Student: The target is a DUF6082 family protein from Streptomyces: MELDETALRRTSLAHQQRMHWELLTRALDDPSLAEVMDPYDKGIPAERRRQFIYANAWYVYLYHVHQAGLVSRDELYAALREYFQSPIFREYWEASRHMRASLDADSAEARMGRMVDGLVEDIDAADTDEWWVVGTPPSD

The starting binder is: MREEVERLFFELRKKDPDVVLALPNEKGEVAIHIVKENVDITVERLNLEEAEAFLRRKIEEAR

The two are predicted to dock like this:
Amino acid sequence: MELDETALRRTSLAHQQRMHWELLTRALDDPSLAEVMDPYDKGIPAERRRQFIYANAWYVYLYHVHQAGLVSRDELYAALREYFQSPIFREYWEASRHMRASLDADSAEARMGRMVDGLVEDIDAADTDEWWVVGTPPSD
Amino acid sequence: MREEVERLFFELRKKDPDVVLALPNEKGEVAIHIVKENVDITVERLNLEEAEAFLRRKIEEAR
């Protein structure tokens, strides 16, 4: 009982996250391994399902670096805006919606998910390339 | 119109950094995103008249 249990648990979780990334990397390199843990509807082509696994890896990475304090709220929002310019990233978001339905509404993961829901909806609805966003105002 | 809404948006952003996006759409609306430091988002989707009134009110509240 002399060890700091909180610090030991944090270190163990970081190692588990690293191992999880390594497993994901193997699945991205080999379609047969990807099928073992592929959560997407089989009506979606296998190549597109692999693209969604990759998109999810980027999304989860950004979540963790923000939770660790390595990126600010503004940096988080800007990065997600960039990610979701990709139509494939937006498809990923819709295809994975049911996987997020059980999150506690007050969780940080749920708050980030709702922020992305707003971004995706309004990117899809935009009638112009004109964007009034975080950062330097457009030139007059 | 949209130019006045755009001007008001950038005026408000100078006073309230939580206001992160204003985006016009095909329906003549503007989507306004307000994101707190804890990432909690509020989205307003307003026609141009409503958006102007909303932004003027928020600017006045920020004085």

All structures and effects here come from computation, not experiment.

The first mutant has leucine in place of Arg13, lysine in place of Glu26 and tyrosine in place of Arg45. These binder residues touch the target's Val134, Asp127 and Glu121/Asp122, respectively. True or false: predicted binding weakens.

Tutor: True, greatly, and no reliable complex emerges. Losing Arg45's salt bridges to that acidic pair may matter, but the substitutions can't be separated.

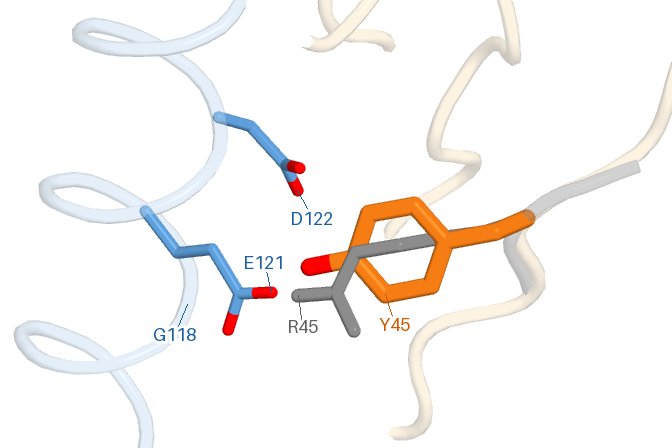
Tyrosine in place of Arg45, overlaid on the baseline pose near target Glu121 and Asp122, with the old side chain gray, the new orange and target residues blue. The close-ups each come from a single predicted structure, whose polar contacts are dashed; the text follows the consensus of the predictions, so the two can differ.

Student: Binder Arg2, in the first helix, forms a salt bridge with target Glu130. Is predicted binding preserved, improved or reduced with lysine there?

Tutor: Preserved. Lysine loses the bridge and only grazes target Trp132, so that pairing seems dispensable. The baseline stays.

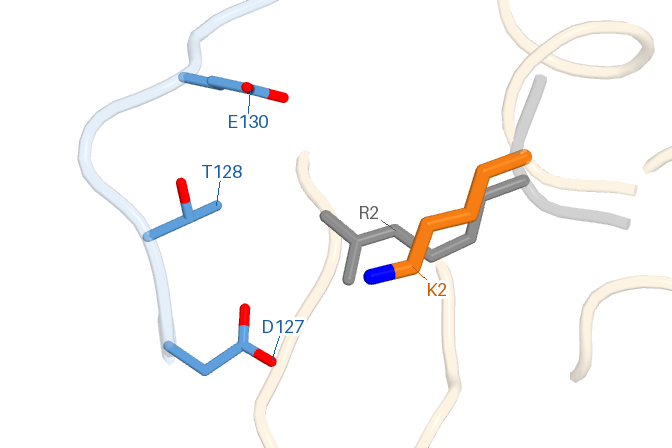
Lysine in place of Arg2, near target Asp127 and Glu130.

Student: Binder Glu6 hydrogen-bonds to target Trp132, Val30 grazes it, and Arg13 meets target Val134. Would phenylalanine in place of Glu6, lysine in place of Arg13 and threonine in place of Val30 make modelled binding worse or better?

Tutor: Far worse, with no credible docking. Phenylalanine might crowd the tryptophan, though any of the three could be responsible.

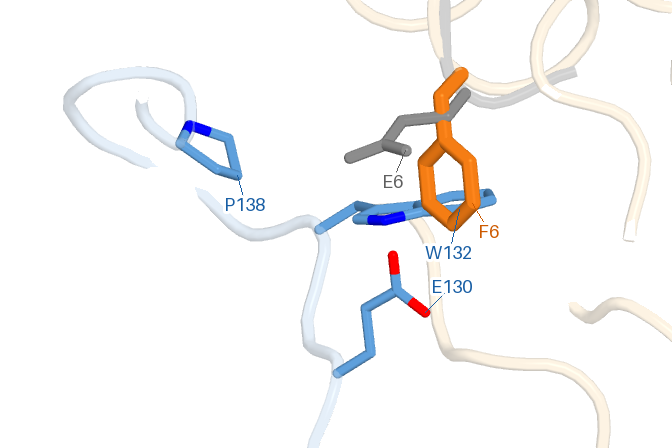
Phenylalanine in place of Glu6, overlaid on the baseline pose near target Trp132.

Student: Binder Ala22, Val35 and Asn38 make backbone hydrogen bonds to target Trp132, Arg73 and Arg111, respectively. Does substituting phenylalanine, asparagine and tryptophan, in that order, reduce predicted binding?

Tutor: Yes, sharply, leaving the pose uncertain. Valine also rests against target Tyr77 and Met115, which may suit polar asparagine poorly, and the new rings may not fit.

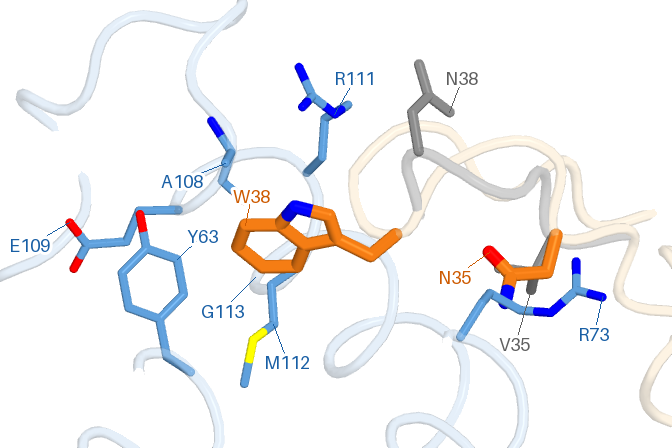
Tryptophan in place of Asn38 and asparagine in place of Val35, overlaid on the baseline pose near target Arg73, Arg111 and Met112.

Student: Binder Phe9 lies against target Trp132 and Ala31 against Asp122, while binder His33 hydrogen-bonds to target Tyr77 and Asp122. Predict the consequence of tyrosine in place of both Phe9 and His33, with arginine in place of Ala31.

Tutor: Probably much weaker engagement, without a dependable pose. Enlarging neighbors on the second strand could overcrowd it, though no substitution is isolated.

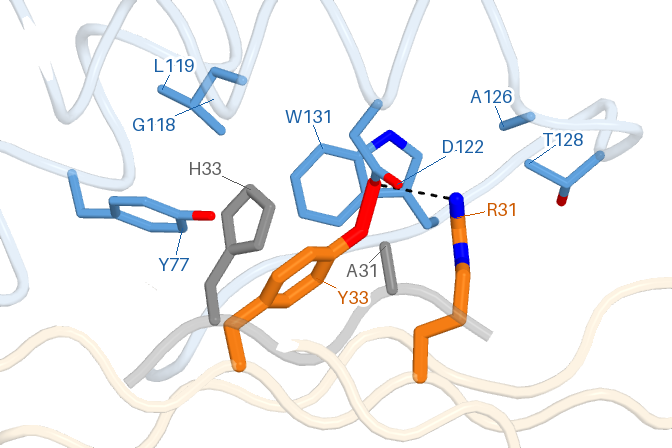
Tyrosine in place of His33 and arginine in place of Ala31, near target Tyr77 and Asp122.

Student: Would the binder bind better or worse with just proline in place of Ala31, beside target Asp122?

Tutor: Much worse, the prediction says, with no trustworthy complex. Proline lacks a backbone amide hydrogen and probably disrupts the strand.

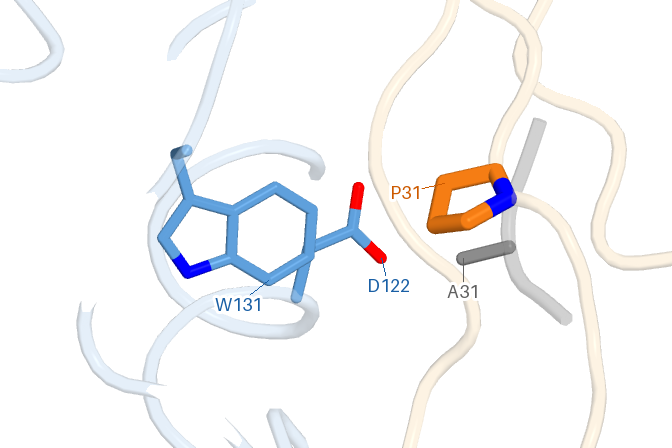
Proline in place of Ala31, near target Asp122 and Trp131.

Student: Next come arginine in place of Glu26, tyrosine in place of His33 and alanine in place of Asn38. The originals contact target Asp127, Tyr77/Asp122 and Arg111, respectively. True or false: modelled binding weakens.

Tutor: True. Arg26 reaches the target backbone at Ala125 and Ala126. Tyr33 hydrogen-bonds to target Gly118 and Asp122 but no longer Tyr77, and Ala38 loses hold of Arg111. Those losses may outweigh the gains.

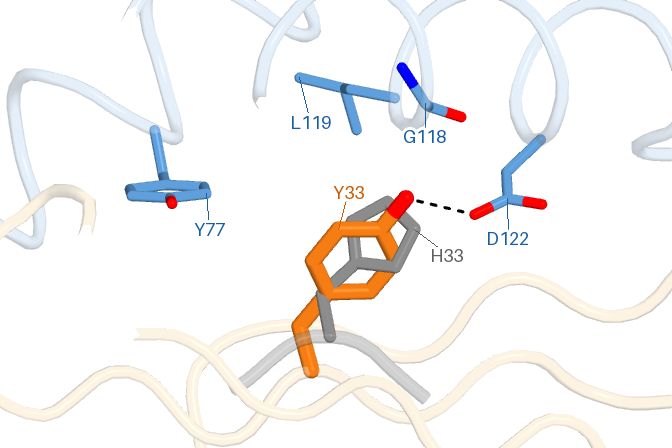
Tyrosine in place of His33, near target Tyr77, Gly118 and Asp122.

Student: Binder Arg2 and Asp18 form salt bridges with target Glu130 and Arg73, and Glu6 hydrogen-bonds to target Trp132. Is predicted binding preserved, improved or reduced with lysine in place of Arg2, serine in place of Glu6 and glutamate in place of Asp18?

Tutor: Preserved. Lysine keeps its bridge here, serine touches Trp132 without the hydrogen bond, and glutamate only brushes Arg73. The lost polar contacts look optional. The baseline is still the starting binder.

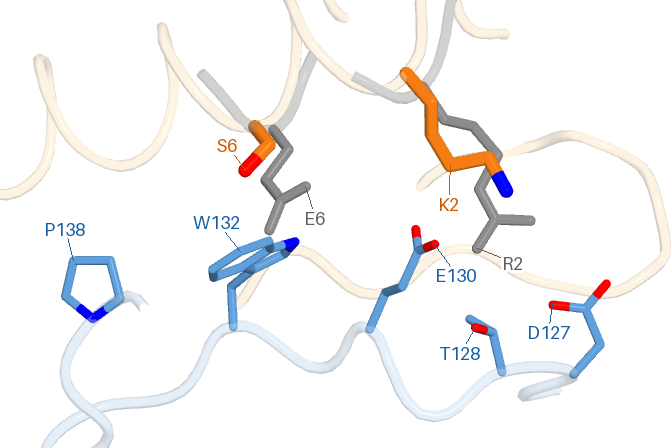
Lysine in place of Arg2 and serine in place of Glu6, near target Glu130 and Trp132.

Student: Binder Leu23, on the first strand, nestles against target Asp122, Ala126 and Trp131. Would phenylalanine make modelled binding worse or better?

Tutor: Worse. It touches the same residues, so the contacts don't explain the drop. The rigid ring may fit less comfortably.

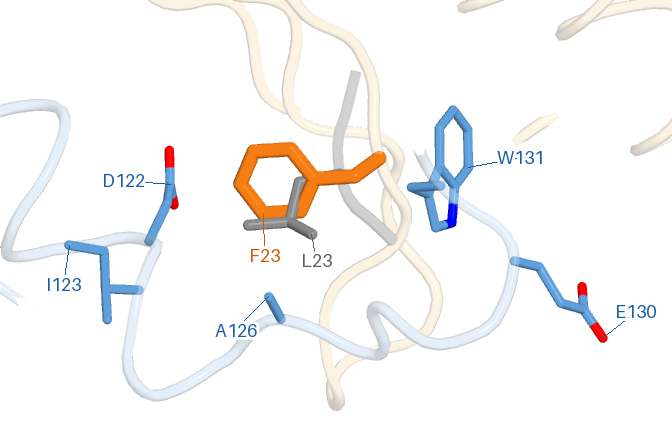
Phenylalanine in place of Leu23, near target Asp122, Ala126 and Trp131.

Student: Consider glutamine in place of Glu6, serine in place of Asp18 and alanine in place of Leu21. The first two bond to target Trp132 and Arg73, and the leucine touches target Tyr77, Trp131 and Val133. Does this reduce predicted binding?

Tutor: No, it increases it, and all three enter the baseline. Gln6 still touches Trp132, Ser18 gives up the salt bridge, and Ala21 keeps Tyr77 and Val133. Binder Pro24 gains a backbone hydrogen bond with target Asp127. Perhaps alanine lets the strand settle closer, but the credit can't be assigned.

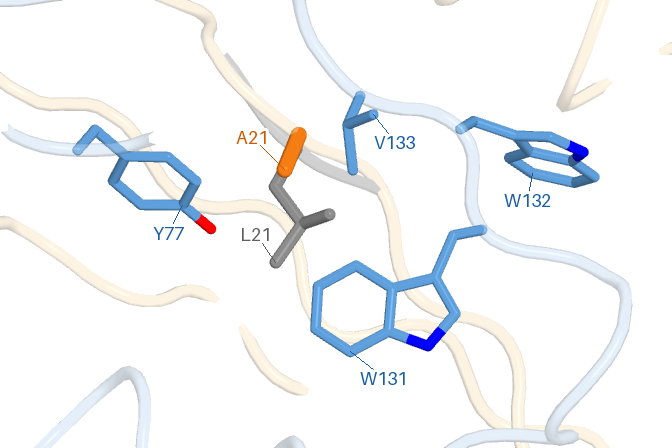
Alanine in place of Leu21, near target Tyr77, Trp131 and Val133.

Student: Binder Leu23 now touches target Asp122 and Trp131. Predict the consequence of isoleucine there.

Tutor: Probably stronger engagement, so it joins the baseline. Isoleucine keeps only Trp131, while binder Glu26 regains target Asp127. Its branching near the backbone favors strands, which may explain why it fares better than leucine or phenylalanine.

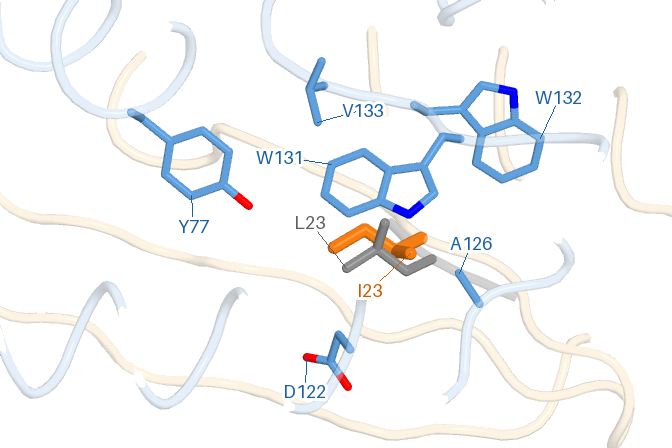
Isoleucine in place of Leu23, near target Asp122 and Trp131.

Student: Binder Arg13 now forms a salt bridge with target Asp74 and touches Val134, though it sits near the target's positive Arg73. Would binding be better or worse with leucine?

Tutor: Worse, according to the prediction. Leucine keeps Val134 but loses the bridge, and binder Glu37 loses its own to Arg73. A purely nonpolar side chain may suit these charged surroundings poorly.

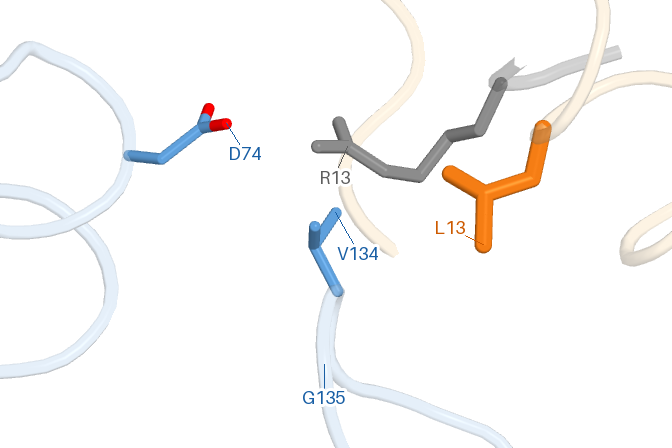
Leucine in place of Arg13, near target Asp74 and Val134.

Student: Binder Gln6 rests on target Trp132. True or false: lysine there weakens predicted binding.

Tutor: False; it barely shifts. Lysine lies against the same ring, suggesting that contact matters more than charge. Gln6 stays.

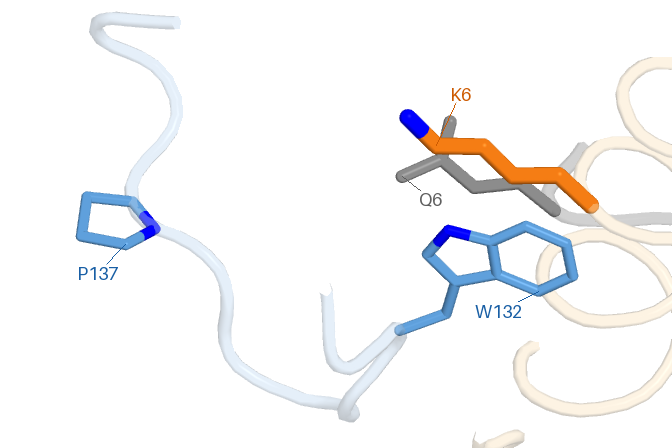
Lysine in place of Gln6, near target Trp132 and Pro137.

Student: Binder Arg2 now pairs with target Asp127 and Glu130, Glu26 touches Asp127, and Val43 grazes Asp122. Is modelled binding preserved, improved or reduced with lysine in place of Arg2, arginine in place of Glu26 and isoleucine in place of Val43?

Tutor: Improved, and this mutant becomes the baseline. Lys2 drops the salt bridges but touches target Trp132. Arg26 hydrogen-bonds to the target backbone from Asp124 to Ala126, and Ile43 reaches target Gly118. Arginine plausibly suits this acidic helix end, though it also appeared in a losing mutant and isn't isolated here.

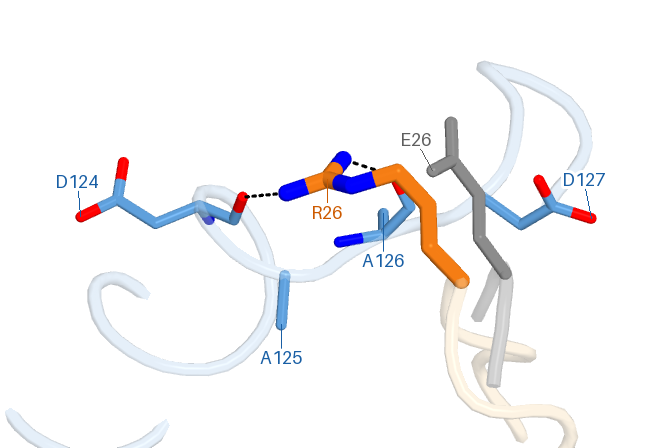
Arginine in place of Glu26, near target Asp124, Ala125, Ala126 and Asp127.

Student: Binder Ala22 touches target Trp132 and pairs with its backbone. Would leucine make predicted binding worse or better?

Tutor: Neither. Both contacts survive, as backbone pairing needs no particular side chain, and the extra bulk apparently adds nothing. Ala22 stays.

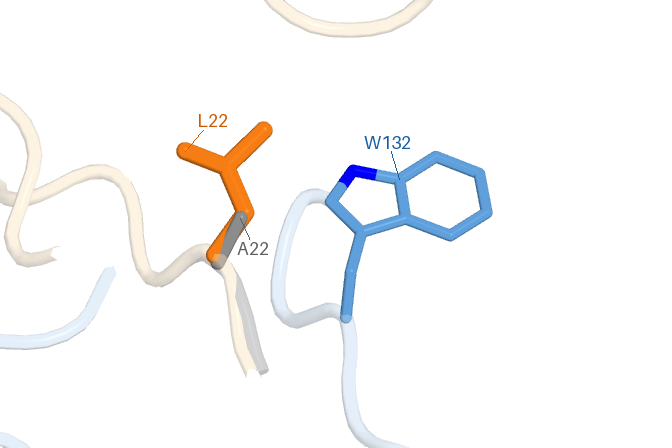
Leucine in place of Ala22, beside target Trp132.

Student: Take lysine in place of Gln6, histidine in place of Arg13 and aspartate in place of Ser18. The originals meet target Trp132, Asp74/Val134 and, faintly, Arg73. Does this reduce modelled binding?

Tutor: No, it holds, and the baseline is unchanged. Lys6 keeps Trp132, His13 keeps Val134 without the Asp74 bridge, and Asp18 pairs with Arg73. So Arg13's bridge isn't essential here. Histidine's polarity or the new pairing may compensate.

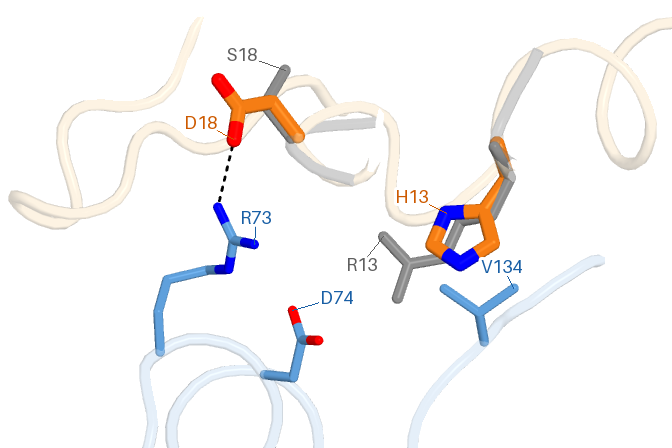
Histidine in place of Arg13 and aspartate in place of Ser18, near target Arg73, Asp74 and Val134.

Student: Binder Asn25 touches target Ala125. Predict the consequence of leucine there.

Tutor: Probably no change in engagement. Leucine adds contact with target Asp122 while binder Ala31 loses it, perhaps an even trade. Asn25 stays.

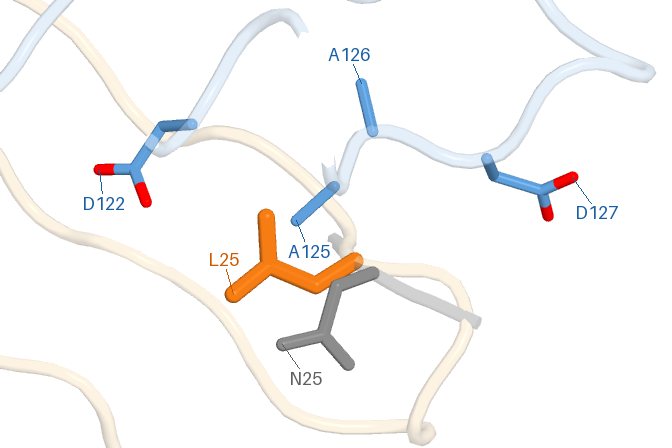
Leucine in place of Asn25, near target Asp122 and Ala125.

Student: Binder Ser18, in a loop, only skims target Arg73. Would binding be better or worse with aspartate as the sole substitution?

Tutor: Neither; it is predicted to be similar. The salt bridge returns, but may barely repay the cost of shedding water. Ser18 stays.

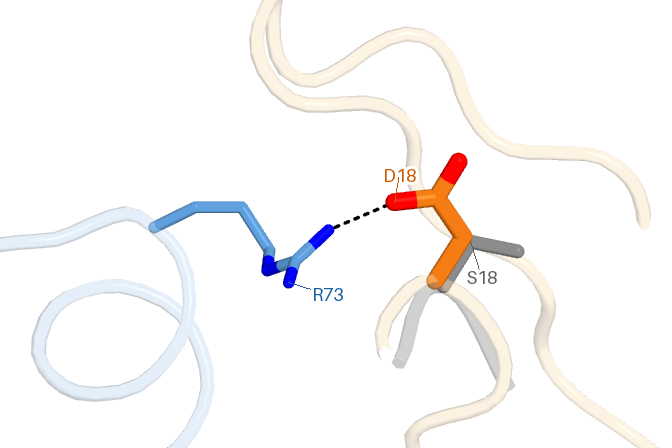
Aspartate in place of Ser18, beside target Arg73.

Student: Which design is best overall?

Tutor: The one carrying Lys2, Gln6, Ser18, Ala21, Ile23, Arg26 and Ile43, predicted to bind far better than the starting binder: MKEEVQRLFFELRKKDPSVVAAIPNRKGEVAIHIVKENVDITIERLNLEEAEAFLRRKIEEAR

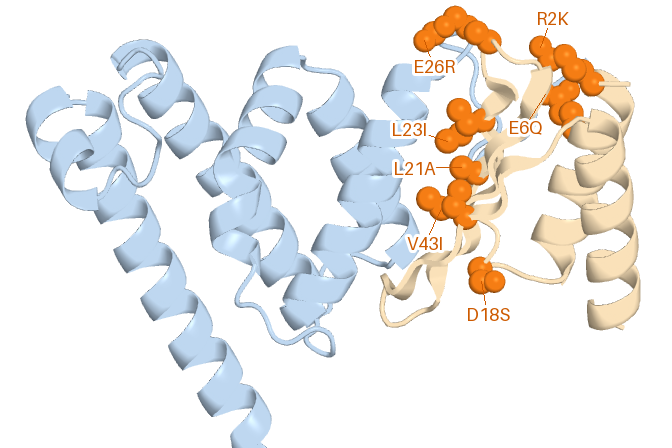
The final complex, with the target pale blue, the binder pale orange and substituted side chains as orange spheres.

Student: What does this target want from a binder?

Tutor: The predictions favor a strand whose positions 20, 22 and 24 pair with the target backbone at Val134, Trp132 and Asp127, with isoleucine at 23 against target Trp131. The binder's first helix covers Trp132 with Val5, Phe9 and Phe10. Binder His33 hydrogen-bonds to target Tyr77 and Asp122, nonpolar Val35, Val39 and Ile41 cover target Met115, and binder Arg45 meets the acidic Glu121 and Asp122.

Alanine at binder position 21, arginine at 26 and isoleucine at 43 are favored, though only as parts of combinations. Positions 2, 6, 18 and 25 tolerate some variation, and extra salt bridges need not help. The predictions argue against proline at 31, phenylalanine at 23 and leucine at 13, and suggest caution about adding several bulky side chains at once.